# Fitting a nanobody to a mixed nonpolar and charged surface

The site on the UPF0102 protein HQ494_13995, from Alphaproteobacteria, poses a problem of mixed chemistry. Nonpolar side chains lie among glutamines, beside a strand and loops bearing both acidic and basic groups. A binder has to cover the oily parts without stranding polar atoms away from water.

Target sequence: MAPTAKPAKQKAWRLGHVAELFATWRLRLKGYRIITRRFRSRVGEIDIIARRGDVLVFIEVKARRDAATAAHAISARQKRRITRTAQVFVQAHPSLALMDQRFDAILVSPRRWPVHLVDAWRPGL

Starting nanobody sequence: QVQLVESGGGLVQPGRSLRLSCAASGYTISTYRVAWYRQAPGKQRELVASIVLFGTTKYADSVKGRFTISRDNGKNTVYLQMNSLKPEDTAVYYCNVPRFDYWGQGTQVTVSS

This is the structural model for those sequences.
Amino acid sequence: MAPTAKPAKQKAWRLGHVAELFATWRLRLKGYRIITRRFRSRVGEIDIIARRGDVLVFIEVKARRDAATAAHAISARQKRRITRTAQVFVQAHPSLALMDQRFDAILVSPRRWPVHLVDAWRPGL
Amino acid sequence: QVQLVESGGGLVQPGRSLRLSCAASGYTISTYRVAWYRQAPGKQRELVASIVLFGTTKYADSVKGRFTISRDNGKNTVYLQMNSLKPEDTAVYYCNVPRFDYWGQGTQVTVSS
Repeated sequence: MAPTAKPAKQKAWRLGHVAELFATWRLRLKGYRIITRRFRSRVGEIDIIARRGDVLVFIEVKARRDAATAAHAISARQKRRITRTAQVFVQAHPSLALMDQRFDAILVSPRRWPVHLVDAWRPGL
Repeated sequence: QVQLVESGGGLVQPGRSLRLSCAASGYTISTYRVAWYRQAPGKQRELVASIVLFGTTKYADSVKGRFTISRDNGKNTVYLQMNSLKPEDTAVYYCNVPRFDYWGQGTQVTVSS
């Protein structure tokens, strides 16, 4: 497994990791408590799971060179995958099951403060 | 915009059952918390039951074991099954979506001999 076989993938991984760190920092400044990062299940992955008060928030972090491009980055398929993964998380954490659930996005781009899009999508059928 | 329409209220004898419906239009609100509240004459509005996105329910102590909240995502509707009704359950029942602060117009339930 050569970590440098595809430089674009390696660079994208590092940008995504840095973007997650900035997203975590932004959330803490806004009073959120991080419950977990990169929660994985057989049905998908969620970048950040956090809480503030009685709201449990499932957060997708998008790292793009341009904020406008980042705003269009979450497909309907990704939203469904994230929603299913959130359900798995809640089933595994009954103490959080009565909290209100919300899906947010955090957009991270170079030379700009992270943009936190509260209630970025609503799970649908 | 969201519209909530309650139905299923009426006059019933103690010990009987009613099923209330809250039909939503405008958005798919079945994915957000939906609550039933009730208000008896001269009393404050109180929470009766709620259901959240992933189906966890909460009930007032006075109705636990007798009332059941449920959701039909295909019909965009939330239900309140009210069994073993008592005169103290007499009230106007309201459907509410706290996220948008929308309320239905209410449906009267009267439990009387």

Residues are numbered sequentially along each chain, not by an antibody convention. All structures and outcomes here are computed, not measured. Each variant is made from the best design so far, called the current lead, and compared with it.

## 1. F54Y

True or false: F54Y outperforms the starting design in binding the target.

Prediction: False, it does far worse. Binder F54, in CDR2, rests against target A86, Q87, V90 and Q101. The tyrosine variant has no reliable modelled placement, perhaps because this niche cannot house a hydroxyl. The starting design remains the lead.

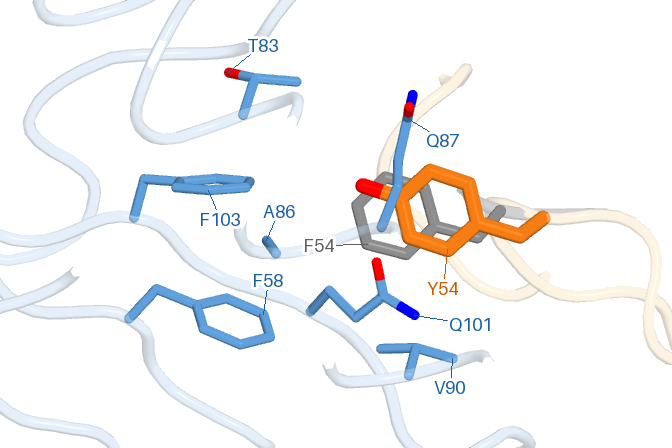
F54Y near target A86, Q87, V90 and Q101, with the old side chain gray, the new one orange and target residues blue. In every panel, a dashed line is a polar contact in that particular model; the description keeps to bonds found in a majority of the models.

## 2. T56Y

With T56Y swapped in, does the binder hold the target any differently?

Prediction: Yes, it holds on better. In CDR2, threonine touches target A97 and L98 and hydrogen-bonds to the A97 backbone. Tyrosine gives up that bond and lies against target V90 and A97, where a broad ring plausibly covers nonpolar surface better. T56Y joins the lead.

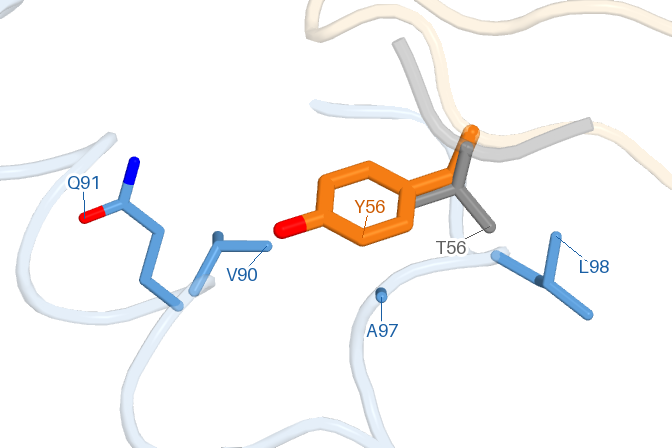
T56Y beside target V90, A97 and L98.

## 3. Y32F

Should Y32F be avoided?

Prediction: Yes, binding drops. Binder Y32, in CDR1, contacts target R102, D119 and R122 and hydrogen-bonds to D119. Phenylalanine keeps only the R122 contact, and binder R33 loses its salt bridge to target D100. A ring with no polar tip seems poorly suited to these charged neighbours. The lead keeps Y32.

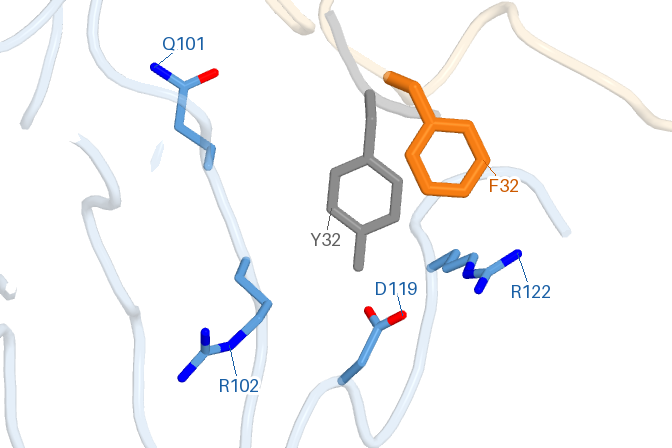
Y32F among target R102, D119 and R122.

## 4. Y56M

True or false: Y56M binds better than the current lead.

Prediction: False, it falls far short. Tyrosine covers target V90 and A97, whereas the methionine variant cannot be positioned with confidence. Methionine is also hydrophobic, so the ring's flat, rigid shape may be what counts. Y56 stays.

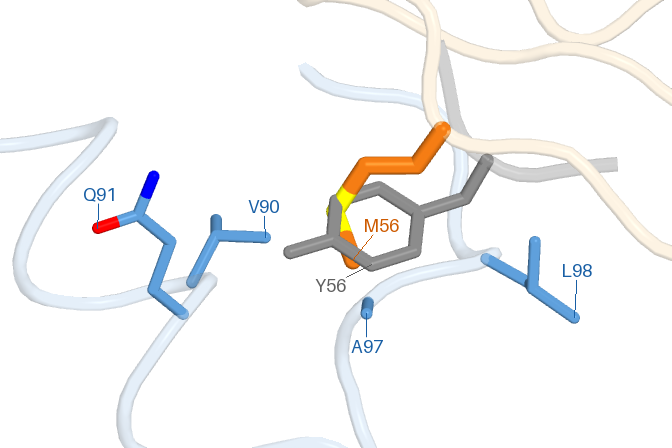
Y56M near target V90 and A97.

## 5. L53D

Does swapping in L53D change the binder's grip?

Prediction: Yes, it weakens greatly. Binder L53, in CDR2, nestles against target Q101, P123 and L125. With aspartate, the binding arrangement becomes uncertain, probably because a charge is costly to bury against proline and leucine. L53 is retained.

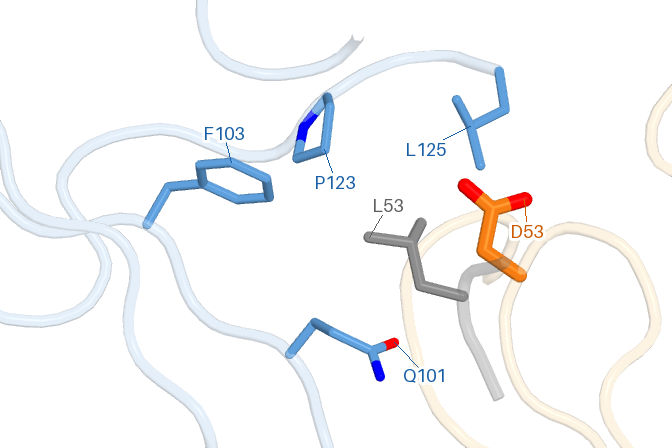
L53D, laid onto the earlier design's pose, near target Q101, P123 and L125.

## 6. F54W

Is F54W a mutation to avoid?

Prediction: Yes, binding falls sharply. In the current lead, phenylalanine is surrounded by target T83, A86, Q87, V90, Q101 and L125. Tryptophan yields no dependable complex, suggesting that its double ring is too large for the space. The lead is unchanged.

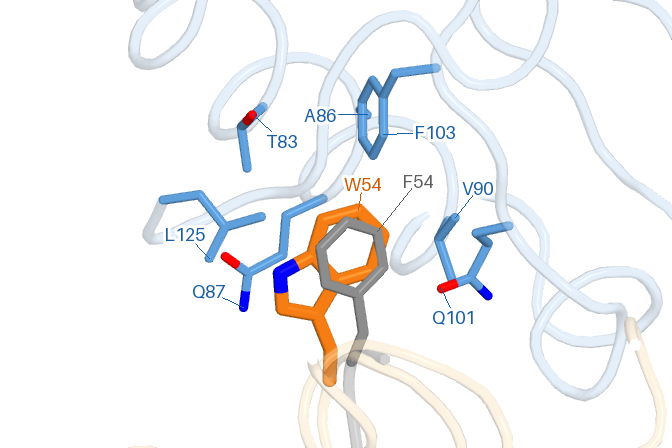
F54W amid target T83, A86, Q87, V90 and Q101.

## 7. R33K

True or false: R33K improves on the current lead.

Prediction: True, it binds better. In CDR1, arginine forms a salt bridge with target D100 and hydrogen-bonds to the target L98 backbone. Lysine keeps the L98 bond, pairs its charge with target D54 instead, and meets D100 through packing and a backbone hydrogen bond.

Binder V52 also gains contact with target Q101, and binder L53 and F54 form backbone hydrogen bonds to it. The smaller charged group may let CDR2 settle closer. R33K is carried forward alongside T56Y.

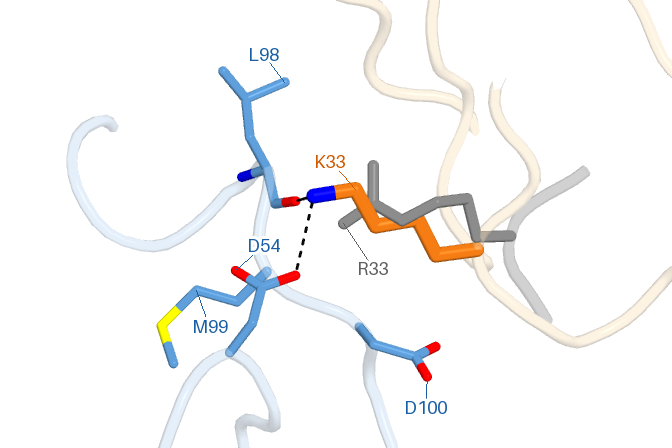
R33K beside target D54, L98 and D100.

## 8. F54T

If F54T is swapped in, does the hold change?

Prediction: Yes, it is much weaker. Threonine hydrogen-bonds to target Q87 and Q101 but loses the ring's contacts with T83, V90 and F103. The salt bridge from binder K33 to target D54 also disappears. Added polar bonds apparently cannot pay for lost nonpolar packing. The lead keeps F54.

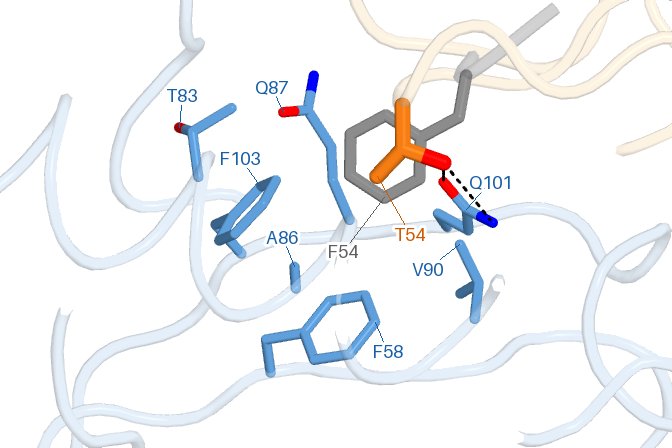
F54T near target T83, Q87, V90, Q101 and F103.

## 9. F54H

Should F54H be avoided?

Prediction: Yes, binding drops steeply. The histidine variant has no trustworthy placement. Its ring is smaller and more polar than phenylalanine's, and probably a poor partner for target A86, V90 and F103. The lead stands.

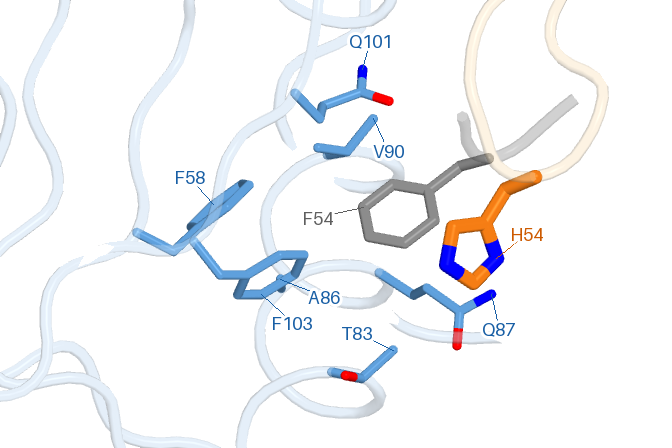
F54H, laid onto the earlier design's pose, near target A86, V90 and F103.

## 10. R99S

True or false: R99S outperforms the current lead.

Prediction: False, the two roughly tie. Binder R99, in CDR3, forms a salt bridge with target D119 but also presses against the positively charged target R102. Serine merely grazes target D100, and binder F54 loses touch with target F103. Removing an attraction and a repulsion together may even out. R99 stays.

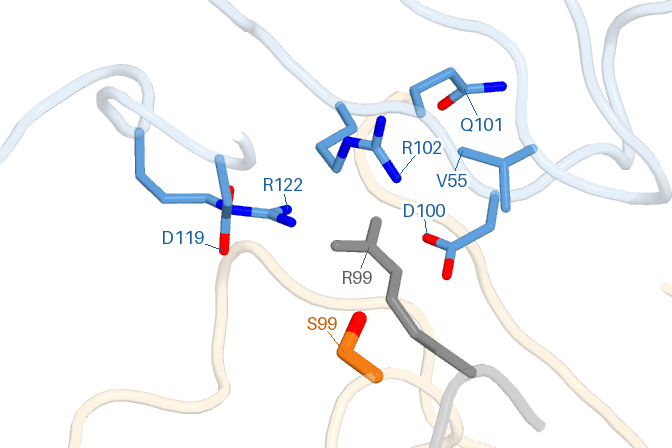
R99S near target D100, R102 and D119.

## 11. R99L

Does the binder hold on any differently with R99L?

Prediction: Not really, it holds about as before. Leucine trades the salt bridge to target D119 for packing against target V55 and R102. Binder F54 loses its backbone bond to target Q101 and its contact with target F103. As with serine, a charge here appears dispensable. The lead keeps R99.

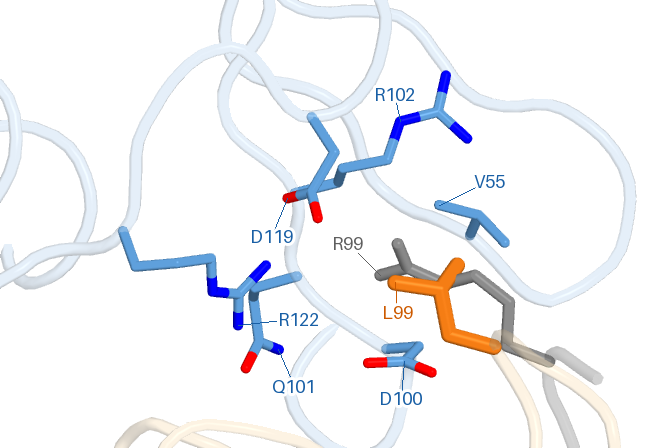
R99L near target V55, R102 and D119.

## 12. Y56R

Is Y56R best avoided?

Prediction: Yes, binding declines. Arginine touches target A97 and L98 but leaves V90, which tyrosine covers. Binder V52 loses its contact with target Q101, and binder L53 and F54 lose their backbone bonds to it. A flexible, charged chain seems to seat CDR2 less well than a ring. Y56 remains.

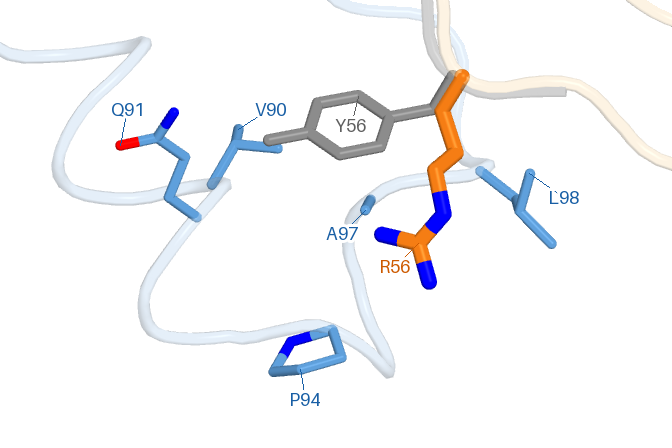
Y56R beside target V90, A97 and L98.

## 13. L53P

True or false: L53P beats the current lead.

Prediction: False, it is far worse. Leucine contacts target Q101 and P123 and makes a backbone hydrogen bond to Q101. The proline variant has no convincing modelled fit. Proline lacks both leucine's reach and a backbone NH, and it may distort the loop. L53 stays.

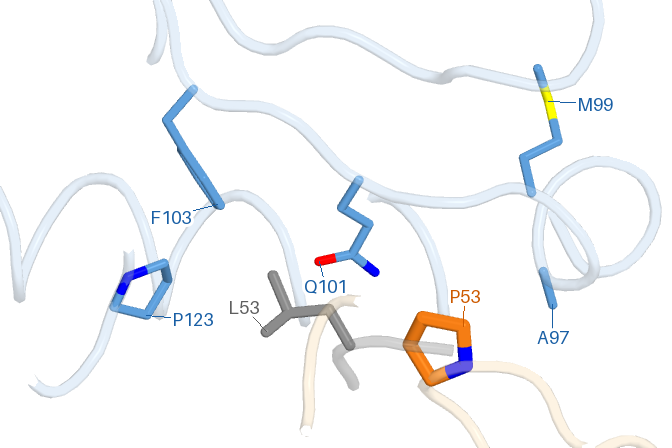
L53P near target Q101, F103 and P123.

## 14. R99G

With R99G swapped in, does the grip change?

Prediction: Yes, it loosens greatly. Glycine keeps no stable contact where arginine meets target R102 and D119. Binder T31 gains contact with target P123, but hydrogen bonds vanish from binder Y32 to target D119 and from binder K33 to target L98 and D100.

Serine and leucine give up the salt bridge without this penalty, so glycine's backbone flexibility is the likelier cause. The lead is unchanged.

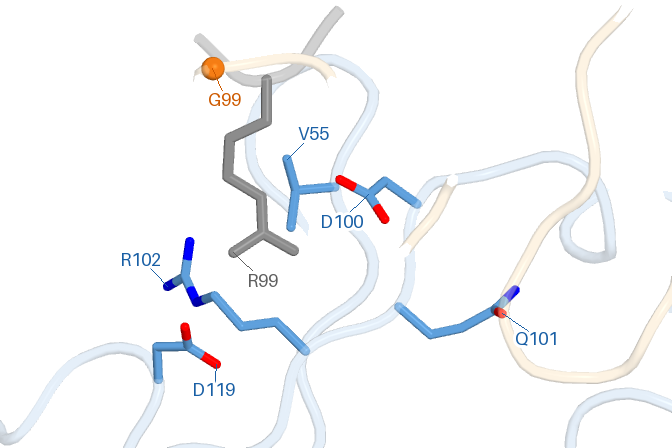
R99G near target D100, R102 and D119.

## 15. F54Y

Should F54Y be avoided in a lead carrying R33K/T56Y?

Prediction: Yes, binding drops heavily. Phenylalanine here contacts target T83, A86, Q87, V90, Q101 and F103, and tyrosine again leaves the placement in doubt. The same result in both backgrounds suggests that the niche itself disfavors the hydroxyl. F54 is kept.

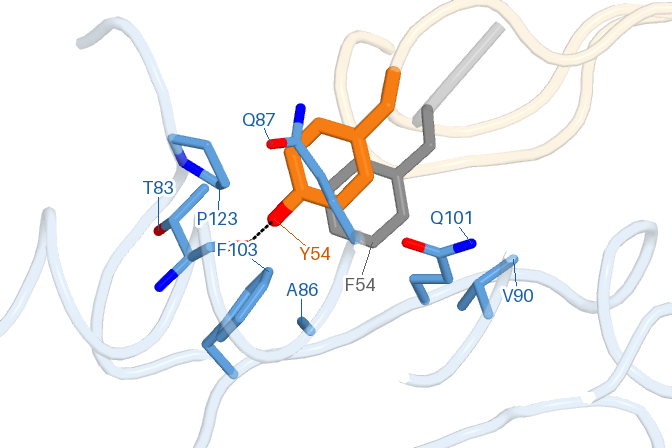
F54Y amid target T83, A86, V90, Q101 and F103.

## 16. F54Q

True or false: F54Q binds better than the current lead.

Prediction: False, it trails far behind. No credible complex emerges with glutamine. Its amide could in principle pair with target Q87 or Q101, but it offers no nonpolar face to replace the ring against V90 and F103. The lead stands.

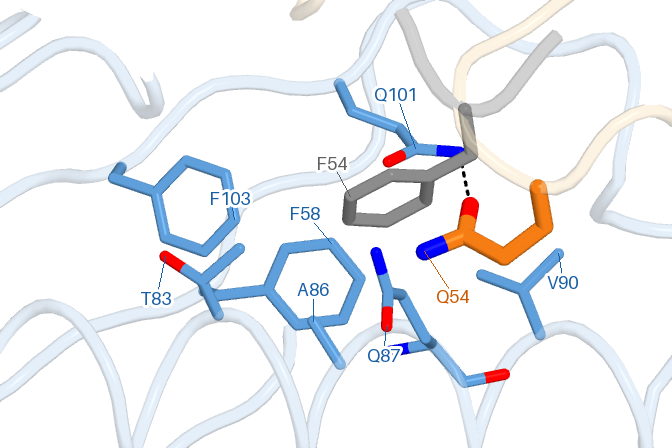
F54Q near target Q87, V90, Q101 and F103.

## 17. Y32V

Does swapping in Y32V alter the binder's hold?

Prediction: Yes, it holds on better. Tyrosine hydrogen-bonds to target D119 and R122, while valine only brushes target D100. However, binder Y27 now packs against and hydrogen-bonds to R122, and binder R99 gains contact with D100 and eases its charge conflict with target R102. Binder L53 loses its backbone bond to target Q101, and binder F54 its contact with target F103.

Removing the ring may make room for these neighbours to rearrange, whereas Y32F keeps the bulk and only loses the hydroxyl. Y32V joins the lead.

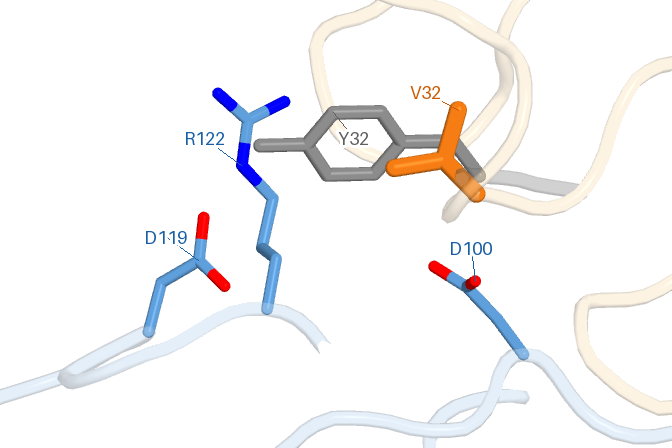
Y32V near target D100, D119 and R122.

## 18. T28Y

Should T28Y be avoided?

Prediction: Not necessarily, as it is about neutral. Threonine and tyrosine at this CDR1 position both touch target L125, and binder F54 regains contact with target F103. The contacts do not explain why this brings no gain. The lead keeps T28.

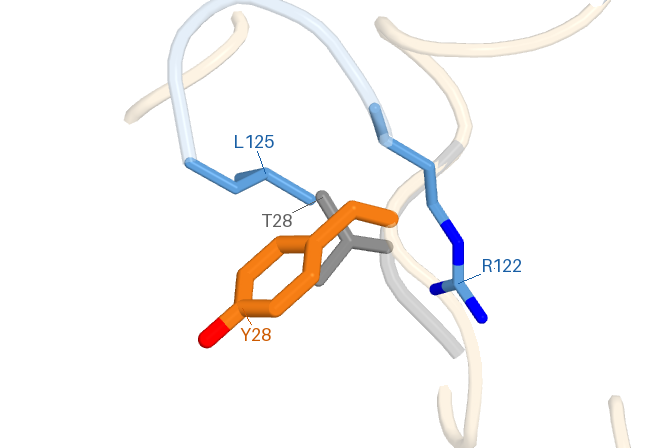
T28Y beside target R122 and L125.

## What this target wants from a binder

The best design carries Y32V/R33K/T56Y. It is predicted to bind far better than the starting design, with a confidently modelled interface.

Final nanobody sequence: QVQLVESGGGLVQPGRSLRLSCAASGYTISTVKVAWYRQAPGKQRELVASIVLFGYTKYADSVKGRFTISRDNGKNTVYLQMNSLKPEDTAVYYCNVPRFDYWGQGTQVTVSS

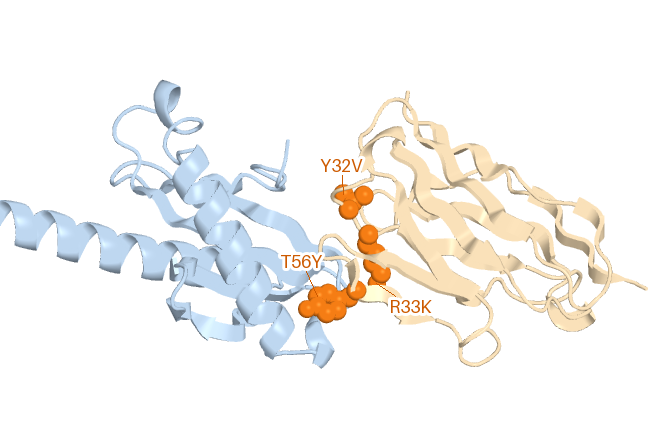
The final complex, with the target pale blue, the binder pale orange and side chains that differ from the start shown as orange spheres.

The predictions favor a nonpolar core in CDR2. They call for phenylalanine at binder position 54, between the target's T83–V90 helical face and Q101, and leucine at 53 against target Q101, F103 and P123. At 56, tyrosine is the preferred cover for target V90 and A97.

Around that core, they favor lysine at binder 33, reaching target D54, L98 and D100. Compact valine is preferred at 32, with binder Y27 engaging target R122. Binder position 99 accepts arginine, serine or leucine, and 28 accepts threonine or tyrosine.

The predictions argue against larger, smaller or more polar replacements at binder 54, aspartate or proline at 53, methionine or arginine at 56, phenylalanine at 32 and glycine at 99.